Interviewer: What surface of the target does the binder cover?

Designer: The target is an OB-fold nucleic acid binding domain-containing protein from Paraburkholderia, possibly just one domain of it. The antibody Fv lies across a strand, nearby loops and helices, a surface mixing hydrophobic side chains with several arginines. All structures and binding effects here are computed, not measured.

Interviewer: The target sequence is: MIVLSSDEVVLRLEHIAREEGRHTFISGRLRVDAEYVGDMGQVYFRVNGVGALRNAVIRAIDEARLNQTMMV

The starting Fv, numbered sequentially along each chain, is: VH: EVQLLESGGGLVQPGGSLRLSCAASGFTFSNYAMNWVRQAPGKGLEWVSSIDDLLGNTYYADSLKGRFTISRDNSKNTLYLQMNSLRAEDTAVYYCARGDHFELEIWGQGTLVTVSS VL: QSVLTQPPSASGTPGQRVTISCTGTSSNIGRYGDVSWYQQLPGTAPKLLIYGNNKRASGVPNRFSGSKSGTSASLAISGLRSEDFADYYCGTFDFSRIATVFGGGTRLEIK

This is the structural model for those sequences.
Amino acid sequence: MIVLSSDEVVLRLEHIAREEGRHTFISGRLRVDAEYVGDMGQVYFRVNGVGALRNAVIRAIDEARLNQTMMV
Amino acid sequence: EVQLLESGGGLVQPGGSLRLSCAASGFTFSNYAMNWVRQAPGKGLEWVSSIDDLLGNTYYADSLKGRFTISRDNSKNTLYLQMNSLRAEDTAVYYCARGDHFELEIWGQGTLVTVSS
Amino acid sequence: QSVLTQPPSASGTPGQRVTISCTGTSSNIGRYGDVSWYQQLPGTAPKLLIYGNNKRASGVPNRFSGSKSGTSASLAISGLRSEDFADYYCGTFDFSRIATVFGGGTRLEIK
């Protein structure tokens, strides 16, 4: 299985949310929620319950992956 | 119709191994995190393990002490649990469940694992 | 034993309202740990009733409701019926353990 980049994770998360209405991704202690809002045709993200723009979501995922790798 | 069907349970001696399978149908398997939850006879629910859909991150209950391995094959729509070094306290019905750590949306009917001499 | 604490039993009479509590900690319910509730009828697999603290799963009657406050959650069942005899479990994510956690279950009896 090819390991996705954090940007690819966000693209996939957005895609699933558009198809299923919503999707939640968890990495260690990080929670990311994606929700499709049909009126605006947009996917809204939350990072640990707080609304976040796409680049902030990517950075949060990057940080979570580094923390899991650095935890000994 | 969304379905999960567990198999591979049975009677095994302490120290033995089993591999459980969960066949999924009626949904896009690769879009969902998957879980194993067990229930000892007359007892409550105990989460065993999870594997996410996006990165394949795996999570395990501390009680397993590295004896179990969760895996998935998205090309076969199948979730697995490899159980090694089995103990009497692992005797339980093992459920496959679709969902994340916050909500398990769809459950199978379970497969019984009995660990006894 | 269970990370989340539930009363082991509850009871009510047909038509009445009952609540089932679920007490957690600042590492789960008191953080970003959304609460789900599961119903397990005798001899069957669990079934999702409530997710996201207060949202009903598909097909669940509106007499089932959930709430969350602080480090605790509650399942309320109004208009009790004999078919509500079951075990009820709360569940969430514990951010310190990095684990899904359940309550010990509550057996609801209808008198």

What happens with VH D53R+L55Y+Y59P?

Designer: Predicted binding is greatly reduced. In the starting design these CDR-H2 residues all touch the target: D53 hydrogen-bonds to H23, L55 rests against V9, F25 and R65, and Y59 bonds to the backbone of I26 and G28. The candidate has no reliable pose, so I cannot single out a mutation.

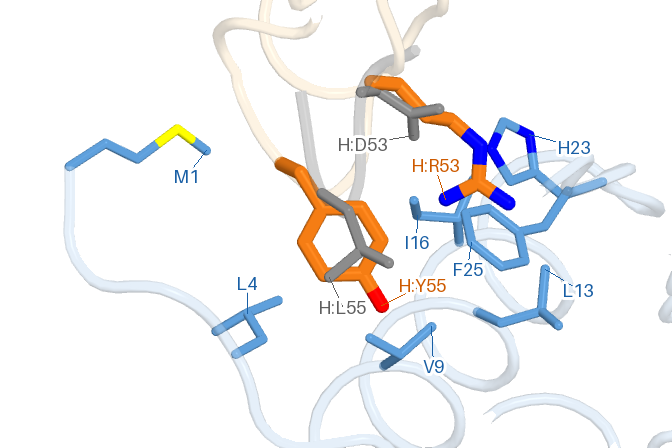
VH L55Y and D53R, overlaid on the earlier pose near target V9, H23 and F25, with old side chains gray, new ones orange and target residues blue. Here and below, any dashes link polar atoms that lie close in one sampled model; the text counts only contacts that most of the models share.

Interviewer: And VH D53H alone?

Designer: The modelled interaction gets stronger. Histidine keeps the hydrogen bond to target H23 and also packs against it, suggesting that a polar ring suits this spot. VH D52 gains contact with target F25, although VH Y59 loses its bond to target I26. This becomes the working design.

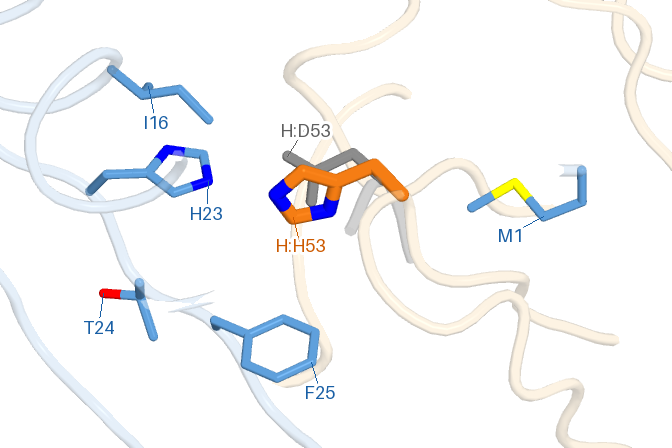
VH D53H beside target H23, T24 and F25.

Interviewer: What about VH F102D, in CDR-H3?

Designer: It sharply reduces predicted binding. Phenylalanine lies against target I26 and R31, whereas aspartate forms a salt bridge with R31. That pairing may not repay the cost of stripping water from a charge beside hydrophobic I26.

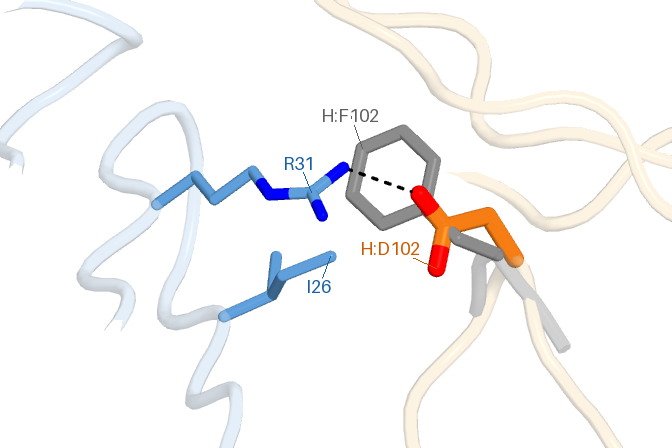
VH F102D with target I26 and R31.

Interviewer: How does VL Y32D fare?

Designer: The modelled interaction weakens. This CDR-L1 tyrosine covers target R31 and N48 and hydrogen-bonds to N48. Aspartate hardly reaches either, so the ring's length and surface probably matter more than a charge opposite to arginine's.

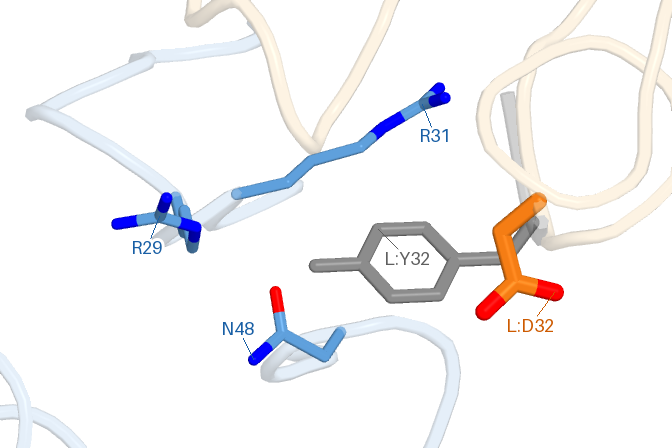
VL Y32D near target R29, R31 and N48.

Interviewer: And VL D34L+Y51L?

Designer: Predicted binding is reduced. VL D34, in CDR-L1, gives up its salt bridge to target R31, and framework residue VL Y51 its contact with target R22. The leucines offer little in return. Either loss could be responsible.

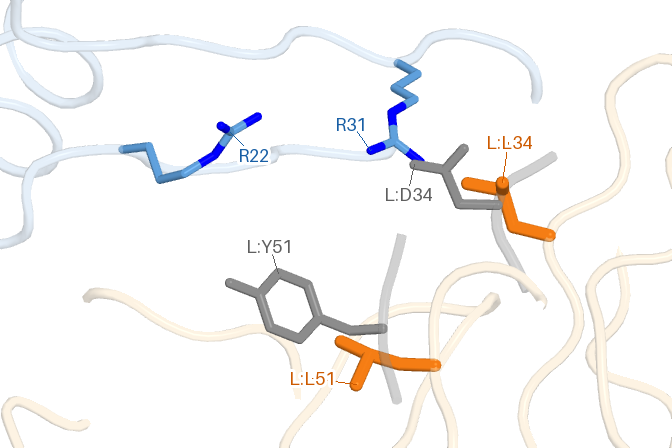
VL D34L and Y51L with target R22 and R31.

Interviewer: What does VH D100N+F102T do?

Designer: It improves predicted binding and becomes the working design. Asparagine keeps the contact with target T24 and adds I26, while threonine only grazes I26 and R31, where phenylalanine packed. VH D52 also gains a hydrogen bond to target S27. Removing a charge near I26 may help, but the two mutations share the result.

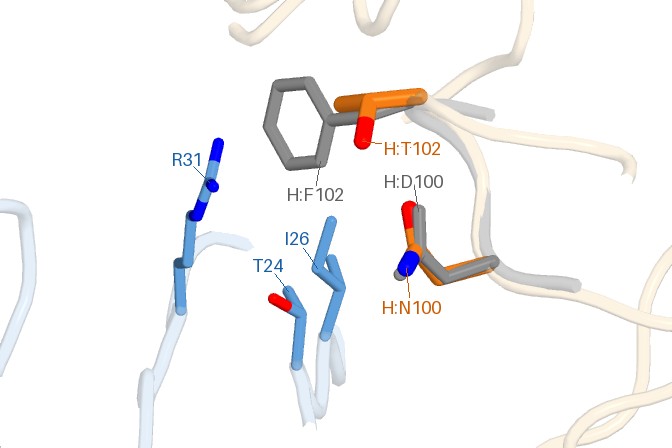
VH D100N and F102T beside target T24, I26 and R31.

Interviewer: How about VH N31W+H53L+N57Y?

Designer: The modelled interaction gets much weaker. In CDR-H1, tryptophan lies against target R12, H15 and I16 but lacks asparagine's hydrogen bond to R12. Leucine loses histidine's hold on target H23 and F25. Tyrosine still touches target Q68 but drops the bond to S27. Polar contacts disappear at all three positions, leaving the cause uncertain.

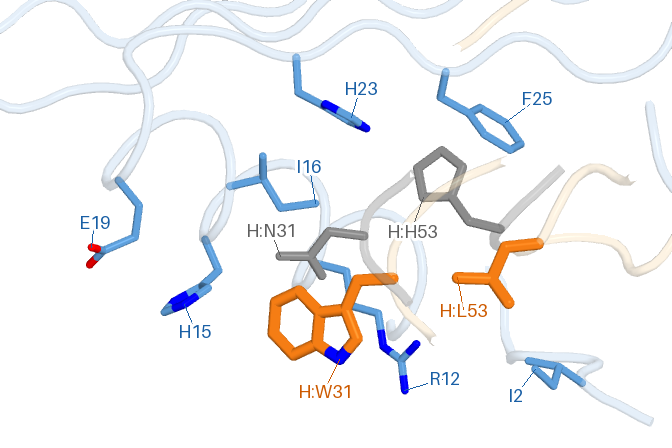
VH N31W and H53L near target R12, H15, I16, H23 and F25.

Interviewer: And VH L55Y with VL Y32L+I98W?

Designer: Predicted binding is far lower, with no dependable pose. In the working design, VH L55 sits against target F25, I61 and R65, VL Y32 bonds to target N48, and VL I98 in CDR-L3 covers target G28 and R29. The larger rings might crowd these sites, but that is only an inference.

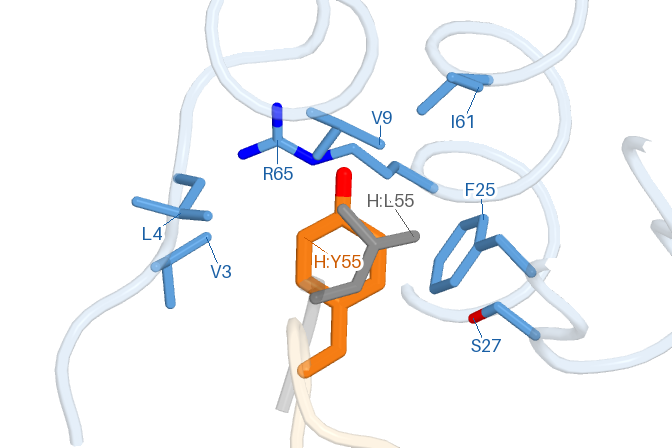
VH L55Y among target V9, F25, I61 and R65.

Interviewer: What about VH L55K by itself?

Designer: This greatly reduces predicted binding. Again no trustworthy placement emerges. Lysine would bring a positive charge to target F25 and I61, next to positive R65. Together with the tyrosine candidates, this suggests the site prefers a compact hydrophobic side chain.

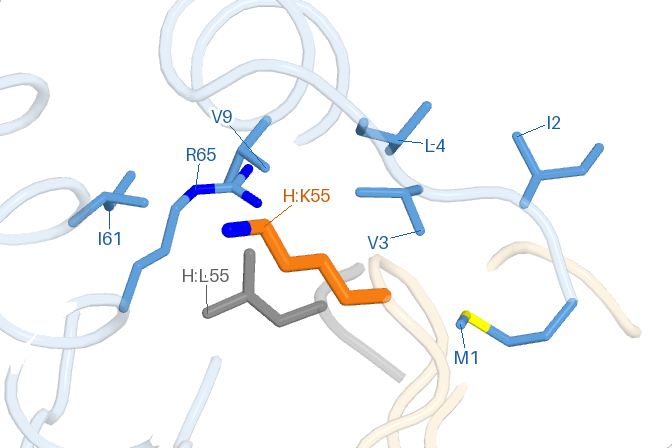
VH L55K, overlaid on the earlier pose near target V9, I61 and R65.

Interviewer: How does VH D52Q+Y59I come out?

Designer: The modelled interaction is much weaker. Glutamine stays against target F25 but trades aspartate's S27 bond for one to the I26 backbone. Isoleucine makes no lasting contact, whereas VH Y59 bonds to target S27, Q68 and the G28 backbone. Losing that network is a plausible cause, though it is not isolated.

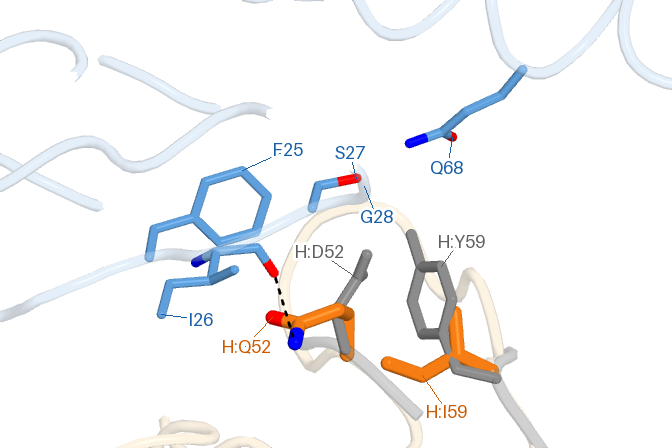
VH D52Q and Y59I with target F25, I26, S27, G28 and Q68.

Interviewer: And VH T102F with VL T100V?

Designer: Predicted binding is reduced. Phenylalanine regains its packing on target I26 and R31, but VH D52 and Y59 both lose their bonds to target S27. VL position 100 has no stable target contact with either residue. More contact at one position need not mean a better interface.

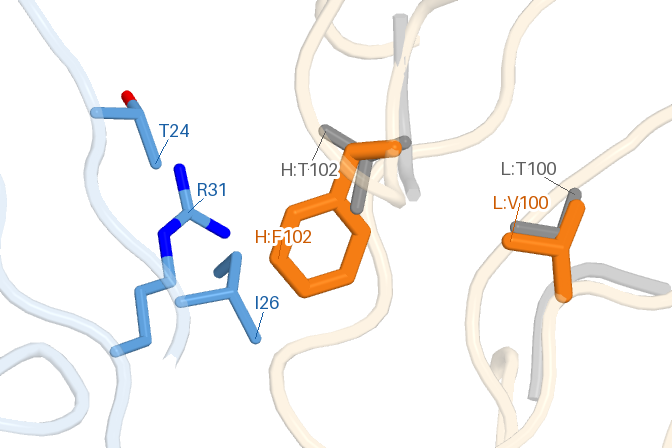
VH T102F and VL T100V with target T24, I26 and R31.

Interviewer: What follows from VH N31H+Y32H+G56S?

Designer: Predicted binding is essentially unchanged, so the working design stays. VH H31 retains target I16 but loses the R12 hydrogen bond, and VH H32 loses tyrosine's bond to target E20. Serine settles against target M1, which glycine only brushes. The gain may offset the losses, or these bonds may contribute little.

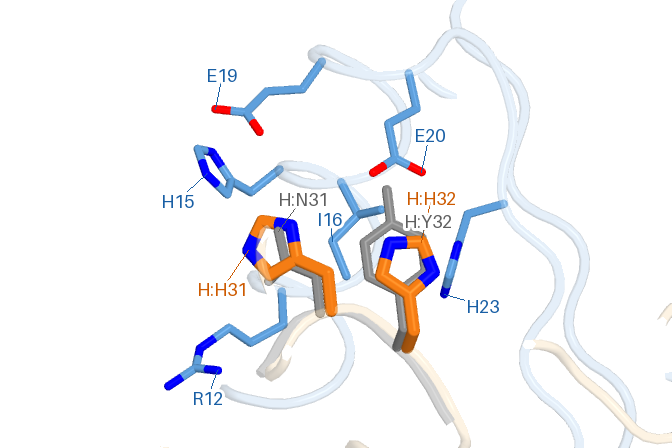
VH N31H and Y32H near target R12, I16 and E20.

Interviewer: And VH D52A?

Designer: The modelled interaction weakens drastically. Aspartate touches target F25 and hydrogen-bonds to S27. Alanine cannot make that bond, and the candidate yields no convincing pose. Since the glutamine candidate also loses it, a short hydrogen-bond acceptor seems important here.

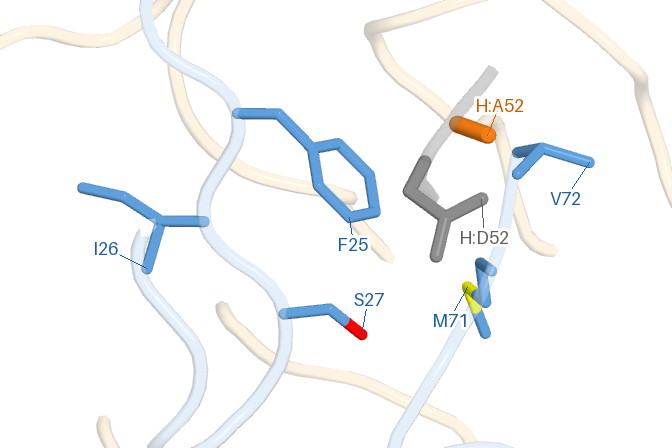
VH D52A beside target F25, I26 and S27.

Interviewer: What about VH N57Y alone?

Designer: Predicted binding is improved, making this the working design. Tyrosine gives up asparagine's bond to target S27 but spreads across R65 as well as Q68, long helix side chains that probably suit a flat ring. This points to VH N31W, H53L or both as the trouble in the earlier triple mutation.

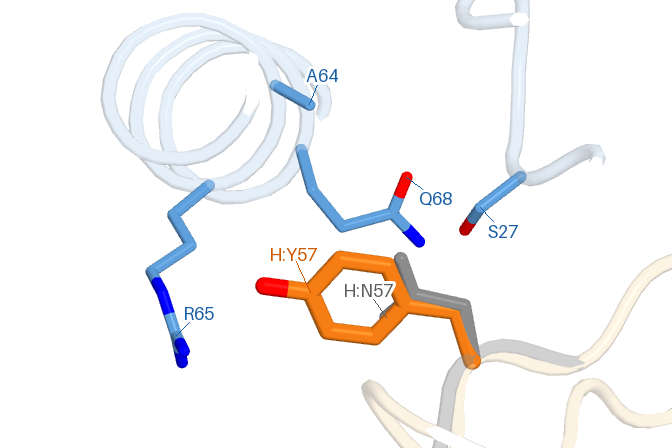
VH N57Y with target S27, A64, R65 and Q68.

Interviewer: And VL G33N+K55R+F95Y?

Designer: The modelled interaction gets stronger, and the mutations are kept. Asparagine, unlike glycine, just brushes target R31. VL position 55 stays out of steady contact. In CDR-L3, tyrosine keeps phenylalanine's packing and backbone hydrogen bond with target R29. These contacts do not explain the gain.

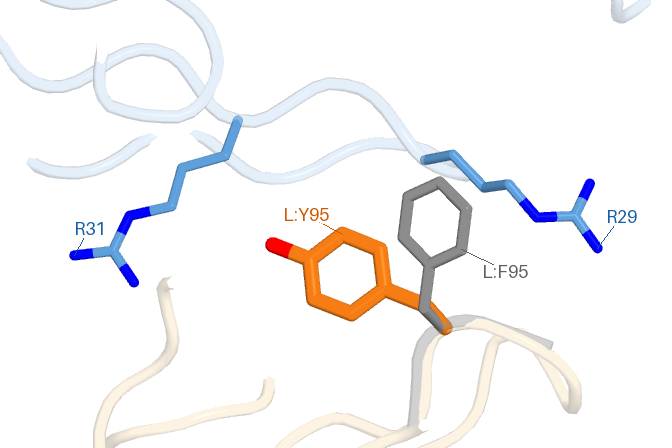
VL F95Y beside target R29 and R31.

Interviewer: Which design is best overall?

Designer: That one, carrying VH D53H+N57Y+D100N+F102T and VL G33N+K55R+F95Y. Its predicted binding is far better than the starting design's, and its interface is modelled with confidence.

Its sequence is: VH: EVQLLESGGGLVQPGGSLRLSCAASGFTFSNYAMNWVRQAPGKGLEWVSSIDHLLGYTYYADSLKGRFTISRDNSKNTLYLQMNSLRAEDTAVYYCARGNHTELEIWGQGTLVTVSS VL: QSVLTQPPSASGTPGQRVTISCTGTSSNIGRYNDVSWYQQLPGTAPKLLIYGNNRRASGVPNRFSGSKSGTSASLAISGLRSEDFADYYCGTFDYSRIATVFGGGTRLEIK

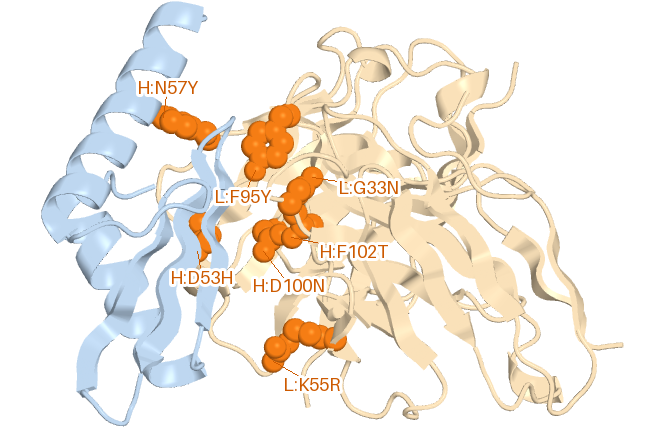
The final complex, with the target pale blue, the binder pale orange and the side chains that differ from the start as orange spheres.

Interviewer: What does this target want from a binder?

Designer: The predictions favor an interface centred on CDR-H2, along the target strand from H23 to S27. That means a short acceptor at VH 52 for S27, a polar ring at VH 53 for H23, leucines at VH 54 and 55 around F25, and tyrosines at VH 57 for R65 and Q68 and at VH 59 for S27 and G28. Beside target I26, they favor the neutral polar pair VH N100 and T102. Around target R31, they favor keeping an aromatic ring at VL 32 and an acid at VL 34.

They disfavor lysine at VH 55, and possibly bulk there too, alanine at VH 52, and aspartate at VH 102 or VL 32. Despite the target's arginines, swapping a ring for an acid near R31 lowers predicted binding at both positions tried.